# Minibinder variants against a Pseudomonadota DUF4265 domain-containing protein

Target sequence: MSAEKVMFALDIENGWPPVSAEGAWCKRINGNYKLVNAPFFIPDLAYGDIFSAIPDEVNEHIFEFEVIKESGHSVIWVMNNNDIDTTFFIDMLKKLGCKVETLNQFSLMSVDVPPELDLDALDPLLDLHEKQGLEYAFPVWRHGD

Starting binder: NVYAPPGSEGLSEEEKEALKRRRLEEFKAKLNAFFVAEARRLDALMPPDAEDTSVVFEAETADGGTYDAVFGVRALLAQ

Co-folded model of the target and the binder:
Amino acid sequence: MSAEKVMFALDIENGWPPVSAEGAWCKRINGNYKLVNAPFFIPDLAYGDIFSAIPDEVNEHIFEFEVIKESGHSVIWVMNNNDIDTTFFIDMLKKLGCKVETLNQFSLMSVDVPPELDLDALDPLLDLHEKQGLEYAFPVWRHGD
Amino acid sequence: NVYAPPGSEGLSEEEKEALKRRRLEEFKAKLNAFFVAEARRLDALMPPDAEDTSVVFEAETADGGTYDAVFGVRALLAQ
């Protein structure tokens, strides 16, 4: 099945998130959805998660969803406020098995971390680049659950 | 936890979780400021009587496709 873009209506509270909707790529699986990209703003959802939802009858946005099966993937946000050349960083993440999605206008990356990834290899890569000026957040962390 | 920020050695699990939560909130605040700045720039270019417009950002997906993140300029500024 090819992926389709599914629109999520986001609940903005106290100025977060900074967007009212996010389109994310999903595959239909037996009446449910499987997320097939790393999300930027959709809360509590990661690559490969299977979730249920009923699109709104008027605009087809998803206002509520329930995760049926967690994939075990995690999400790392990376902000590059210091104009660092991230070529090597991205290459190394990909070699470790990560998927990297970029929103270059805001110097932001969303990094998909597969459950089988070697965390002992990831940690020094992150530490090195943090010392060079990359900033991280871990909005969805399932490694060790 | 795969990543332990500098200075987290010897912290209790509760203290580590609090540090992670603080990093997340600081990150969100910085990112939100970038989005607000862009929304103000776009708002200044829109006619004063124009309906609000959703702006689609194109992000590169890992598979070489495009990915959309969407915001309403004036809706964002009203938050």

All structures and binding changes described here are computed predictions, not measurements.

## The binder's strands and their surroundings

In step 1, Y67->R is predicted to improve recognition of the target greatly. The tyrosine, on the binder's second strand, hydrogen-bonds to target E22 and the F40 backbone. Arginine forms salt bridges with target E22 and E101, hydrogen-bonds to the G23 and A38 backbones, and lies against W25 and F40. Its positive charge probably suits this acidic site, and it is carried forward.

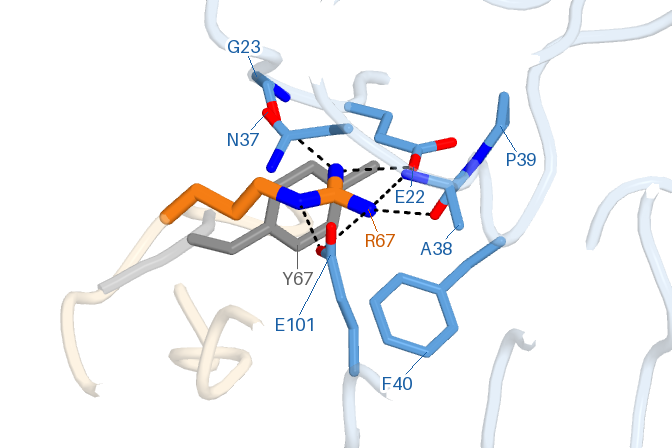
Binder Y67->R near target E22, F40 and E101, with the old side chain gray, the new one orange and target residues blue. Dashes in these pictures mark polar contacts in a single prediction; the text goes by what most predictions agree on, which may be fewer bonds.

Step 2, K28->L with A62->T, greatly weakens the modelled association relative to the best design so far. Position 28, in the binder's first helix, contacts target W16 either way. The loop threonine stays against target K99 and adds a hydrogen bond to the V100 backbone. These local contacts do not explain the loss, and neither replacement is kept.

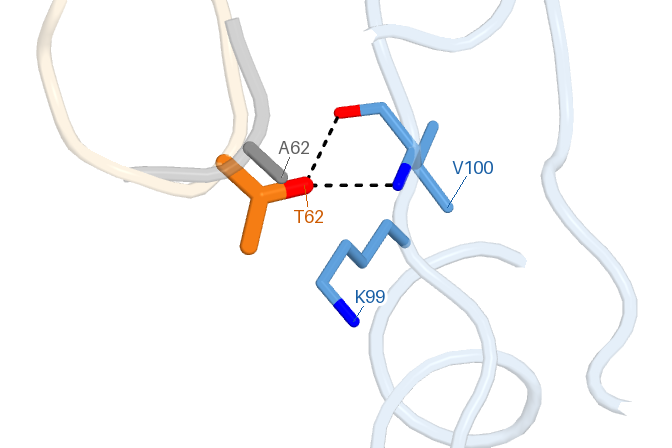
Binder A62->T beside target K99 and V100.

In step 3, E58->N likely makes a looser binder in the model and is dropped. Both residues at this first-strand position only graze target L103 and Q105. A negative charge is removed, but the contacts show no reason for the decline.

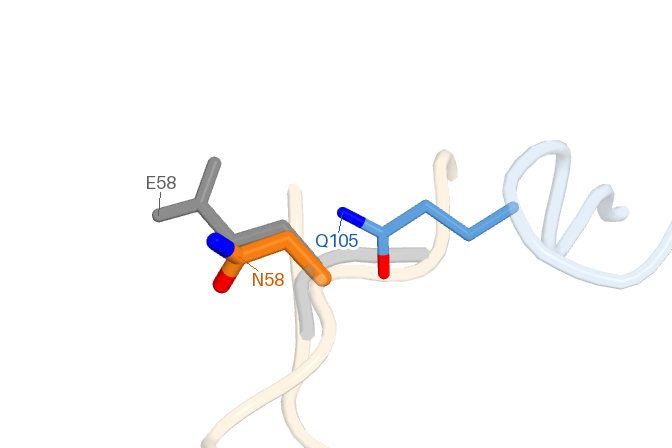
Binder E58->N near target Q105.

In step 4, the binder carrying V2->L, T66->I and L76->H shows a loss of predicted affinity. In the N-terminal loop, valine rests against target L122, D123, L126, F138 and W141, whereas leucine only brushes D123. Strand position 66 loses its backbone hydrogen bond to target W25, and position 76, in the second helix, keeps target P18 but loses G15. Any of these losses could contribute, and the set is discarded.

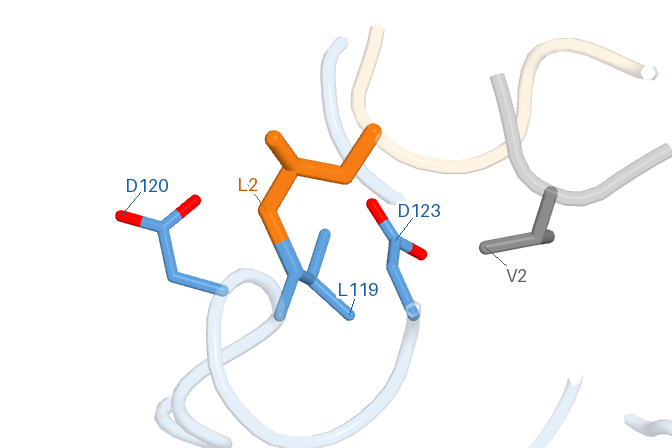
Binder V2->L near target L119, D120 and D123, with the old binder overlaid on the new pose.

## The first helix and the strands

In step 5, F27->W, F35->I and T61->S together appear to impair modelled binding and are not kept. In the helix, tryptophan retains most of the phenylalanine's partners, trading target V78 for W16 and adding a hydrogen bond to the E135 backbone. Isoleucine no longer reaches target F41, and serine, on the first strand, has little contact with target E101. Reduced packing may be responsible, but no replacement is isolated.

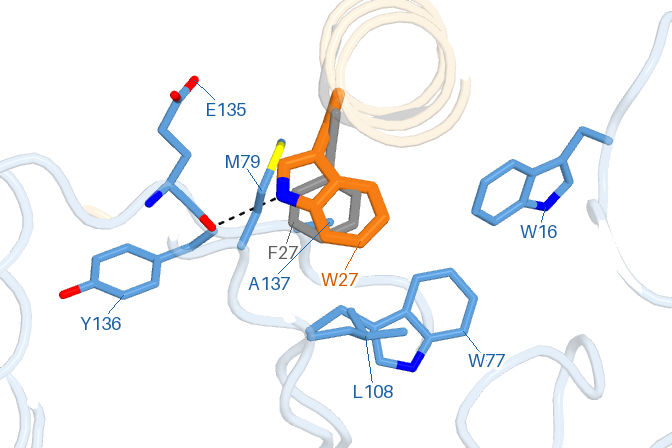
Binder F27->W among target W16, W77, M79, L108 and E135.

In step 6, L31->R appears to compromise predicted binding severely. The helix leucine sits among target W16, M79 and L108, and arginine meets the similarly nonpolar F41, M79 and L108. Burying a charge without an acidic partner is the likely cost, so leucine stays.

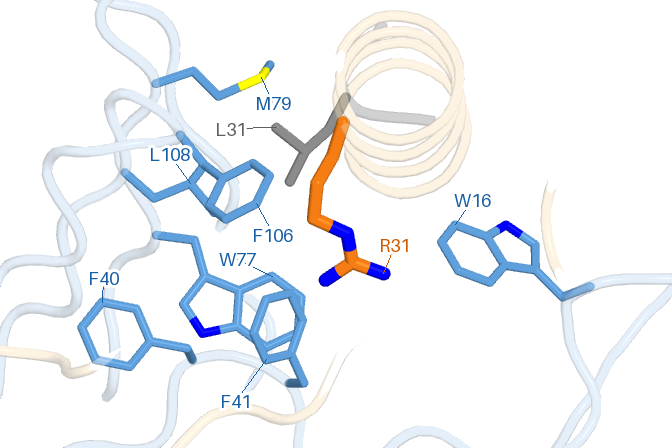
Binder L31->R among target W16, F41, M79 and L108.

With N32->R, F34->R and A69->I in step 7, recognition of the target is expected to improve. Helix position 32 keeps its hydrogen bond to the target G15 backbone. Position 34 exchanges ring contact with target F106 for contact with M79 and hydrogen bonds to N81 and the F106 backbone. On the second strand, where alanine scarcely reaches the target, isoleucine fits against target V19, E22, F41 and L103. Both fuller packing and new hydrogen bonds may help, and all three replacements are carried forward.

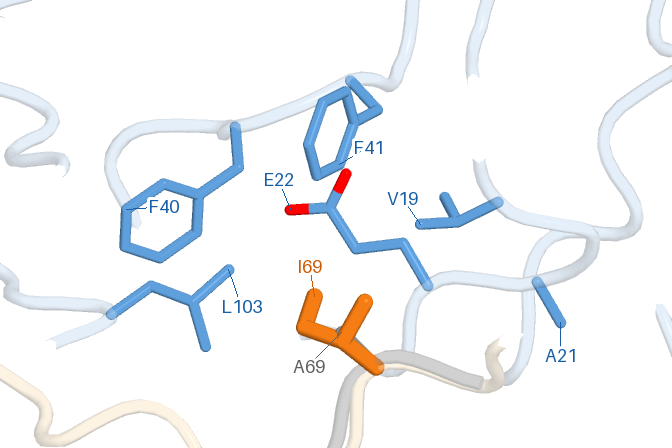
Binder A69->I beside target V19, E22, F41 and L103.

Relative to the best design so far, K28->Y with A59->H in step 8 sharply weakens the computed association. Helix position 28 still contacts target W16 and W77. On the first strand, histidine keeps alanine's contact with target F40 and adds a hydrogen bond to E101. The larger side chains may cause crowding, though the contacts do not establish this. Both are dropped.

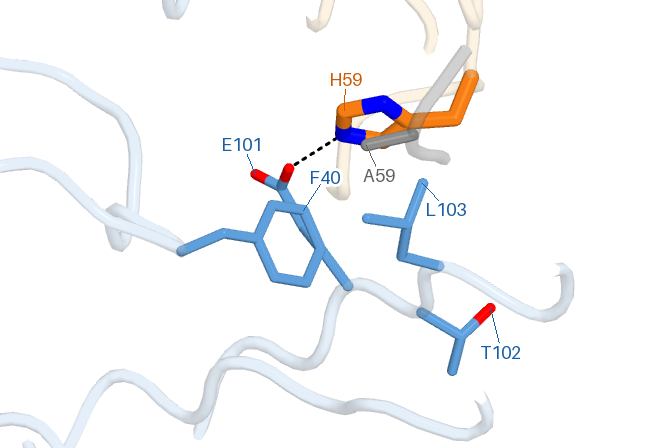
Binder A59->H near target F40, E101 and L103.

## The N-terminal region and the second strand

In step 9, N1->L with R67->E is predicted to give a looser binder, and neither is kept. Binder position 1 only skims target D123 in either form. At position 67, glutamate loses the salt bridges to target E22 and E101 and puts a negative charge beside them. Repulsion is a plausible cause, consistent with step 1, although this replacement is not tested alone.

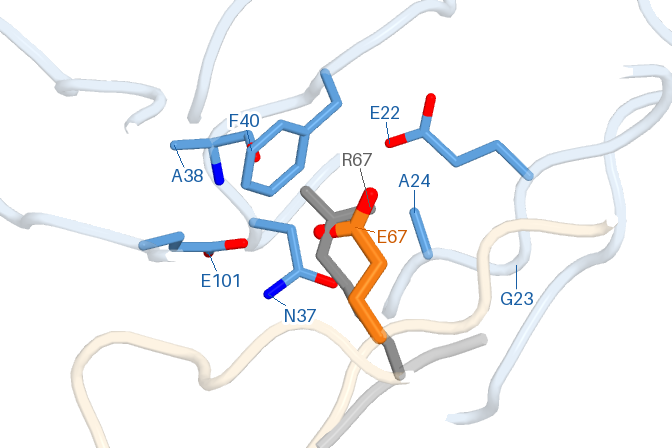
Binder R67->E near target E22, A24, F40 and E101.

In step 10, the binder carrying R23->M shows essentially no change in computed affinity. This first-helix arginine has no stable target partner in this comparison, and methionine only brushes target F138. Little seems to be gained or lost, and arginine stays.

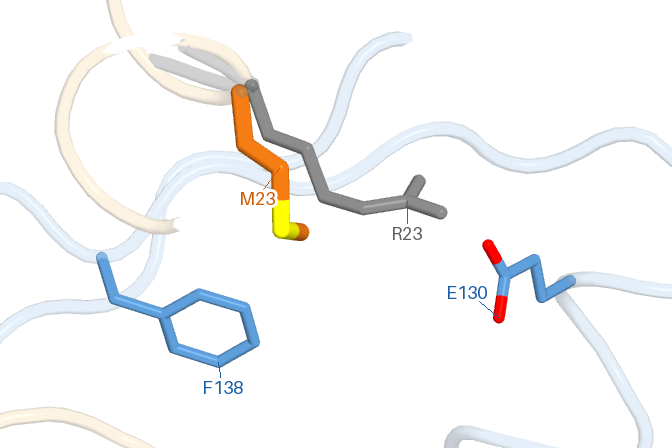
Binder R23->M near target E130 and F138.

In step 11, P5->G with G72->D appears to improve modelled binding, and both are carried forward. Proline has no lasting contact and glycine only grazes target D123 and F138, while strand position 72 remains at the fringe of target S20. These contacts do not explain the gain. A more flexible loop may settle differently: binder N1 gains a hydrogen bond to the target G144 backbone, and binder Y3 reaches target L119 while leaving D127 and E130.

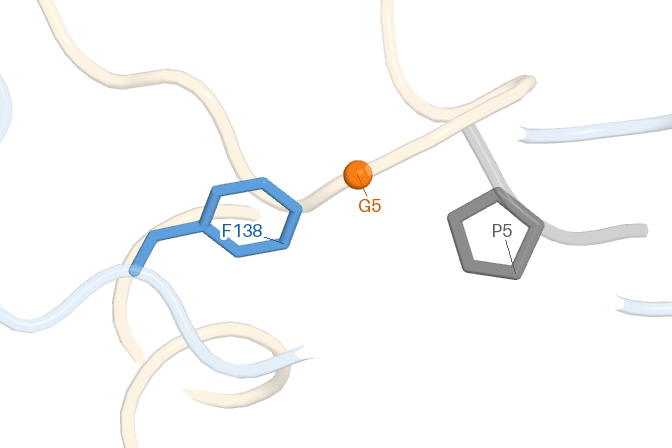
Binder P5->G near target F138, with the old binder overlaid on the new pose.

In step 12, Y3->H with A4->L appears to compromise predicted binding and is discarded. The loop tyrosine lies against target L119, L126, F138 and W141 and hydrogen-bonds to D123. Histidine keeps L126 but shifts to target D127, E130 and Y136. Leucine loses alanine's faint contact with target F138. Poorer coverage of this nonpolar patch may account for the result.

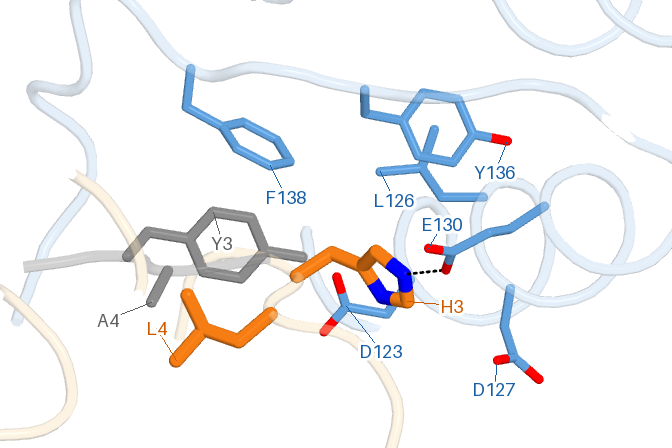
Binder Y3->H and A4->L near target L126, E130 and F138, with the old binder overlaid on the new pose.

## The helix face and the loops

With F27->P and A62->T in step 13, recognition is expected to deteriorate greatly. Phenylalanine spans target W77, V78, M79, L108, E135, Y136 and A137, whereas proline retains only M79 and may distort the helix. Threonine again stays against target K99 and bonds to the V100 backbone. Proline is a likely cause, but A62->T also features in the large loss of step 2 and may contribute. Neither is kept.

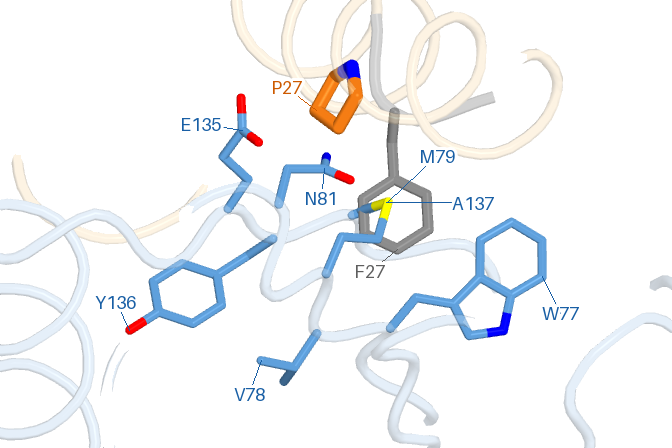
Binder F27->P beside target W77, M79, E135 and Y136.

In step 14, P6->A weakens the predicted association relative to the best design so far. The loop proline rests on target L126, D127 and Y136, while alanine holds no persistent contact. The ring probably provides both packing and backbone restraint, and proline stays.

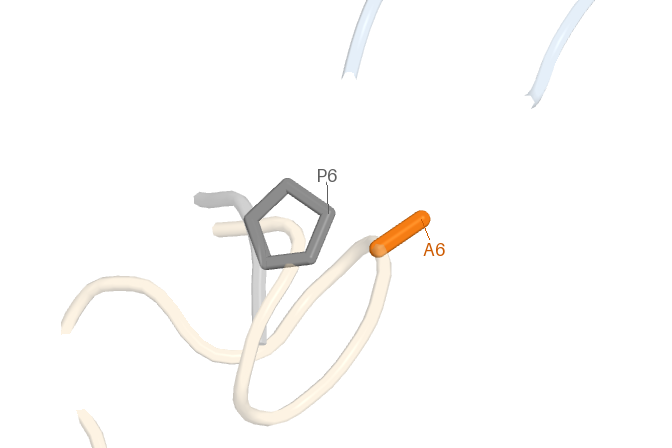
Binder P6->A, with the old binder overlaid on the new pose and no target residue close enough to draw.

## The strand surface and the N-terminal loop

In step 15, Y3->H, A59->G and I69->N likely make a looser binder in the model. Of the tyrosine's partners, histidine keeps only target W141. Glycine largely gives up target F40, and asparagine retains target E22 but loses V19, F41 and L103. Each replacement removes nonpolar contact, so their effects cannot be separated, and all are dropped.

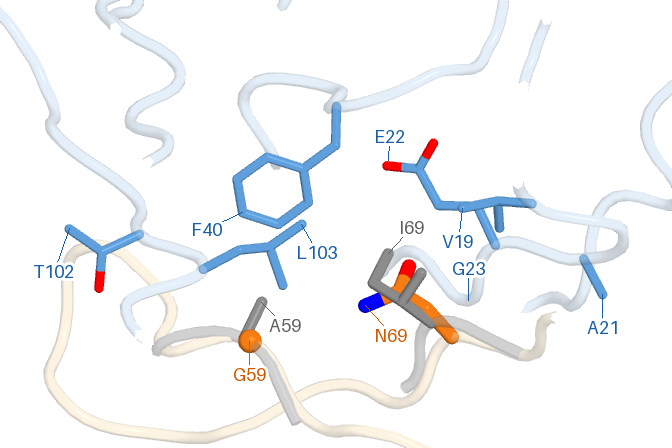
Binder I69->N and A59->G near target V19, E22, F40 and L103.

In step 16, E60->H leaves computed affinity about the same, and glutamate stays. Both residues pair their first-strand backbone with that of target T102. This hydrogen bond needs no particular side chain, which may explain the tolerance.

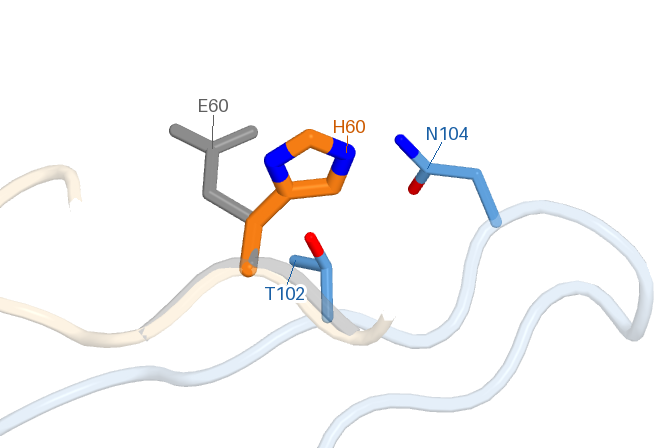
Binder E60->H beside target T102 and N104.

## The whole interface

The best design overall comes from step 11 and is predicted to bind far better than the start. It carries P5->G, N32->R, F34->R, Y67->R, A69->I and G72->D.

Final binder: NVYAGPGSEGLSEEEKEALKRRRLEEFKAKLRARFVAEARRLDALMPPDAEDTSVVFEAETADGGTRDIVFDVRALLAQ

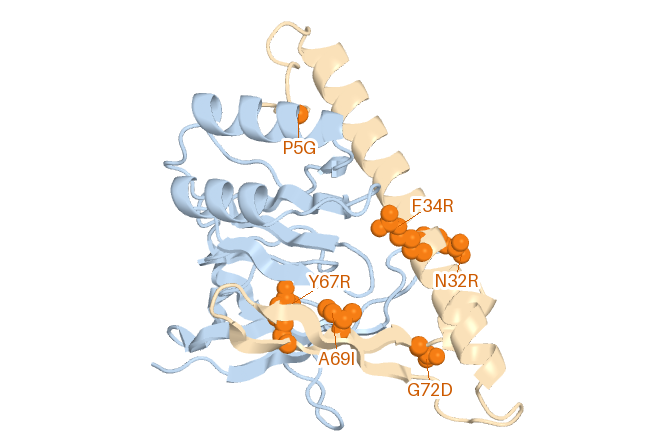
The final complex, with the target pale blue, the binder pale orange and side chains that differ from the start as orange spheres.

The predictions most clearly favor arginine at binder position 67, bridging target E22 and E101, and a nonpolar leucine at 31, against target W16, M79 and L108. Single replacements also support proline at binder position 6 and, for unclear reasons, glutamate over asparagine at 58.

Combined replacements give less certain support for aromatic binder residues Y3, F27 and F35, a small alanine at 59, a branched hydrophobic residue at 69 and a hydrogen-bonding arginine at 34. Binder G5 and D72 are favored as a pair. Backbone hydrogen bonds from binder positions 60, 68 and 70 join its strands to the target's, and positions 23 and 60 tolerate the replacements tried.

The predictions argue against charge at binder position 31 and, more tentatively, against an acid at 67, proline at 27, threonine at 62 and smaller or more polar side chains at 3 and 69.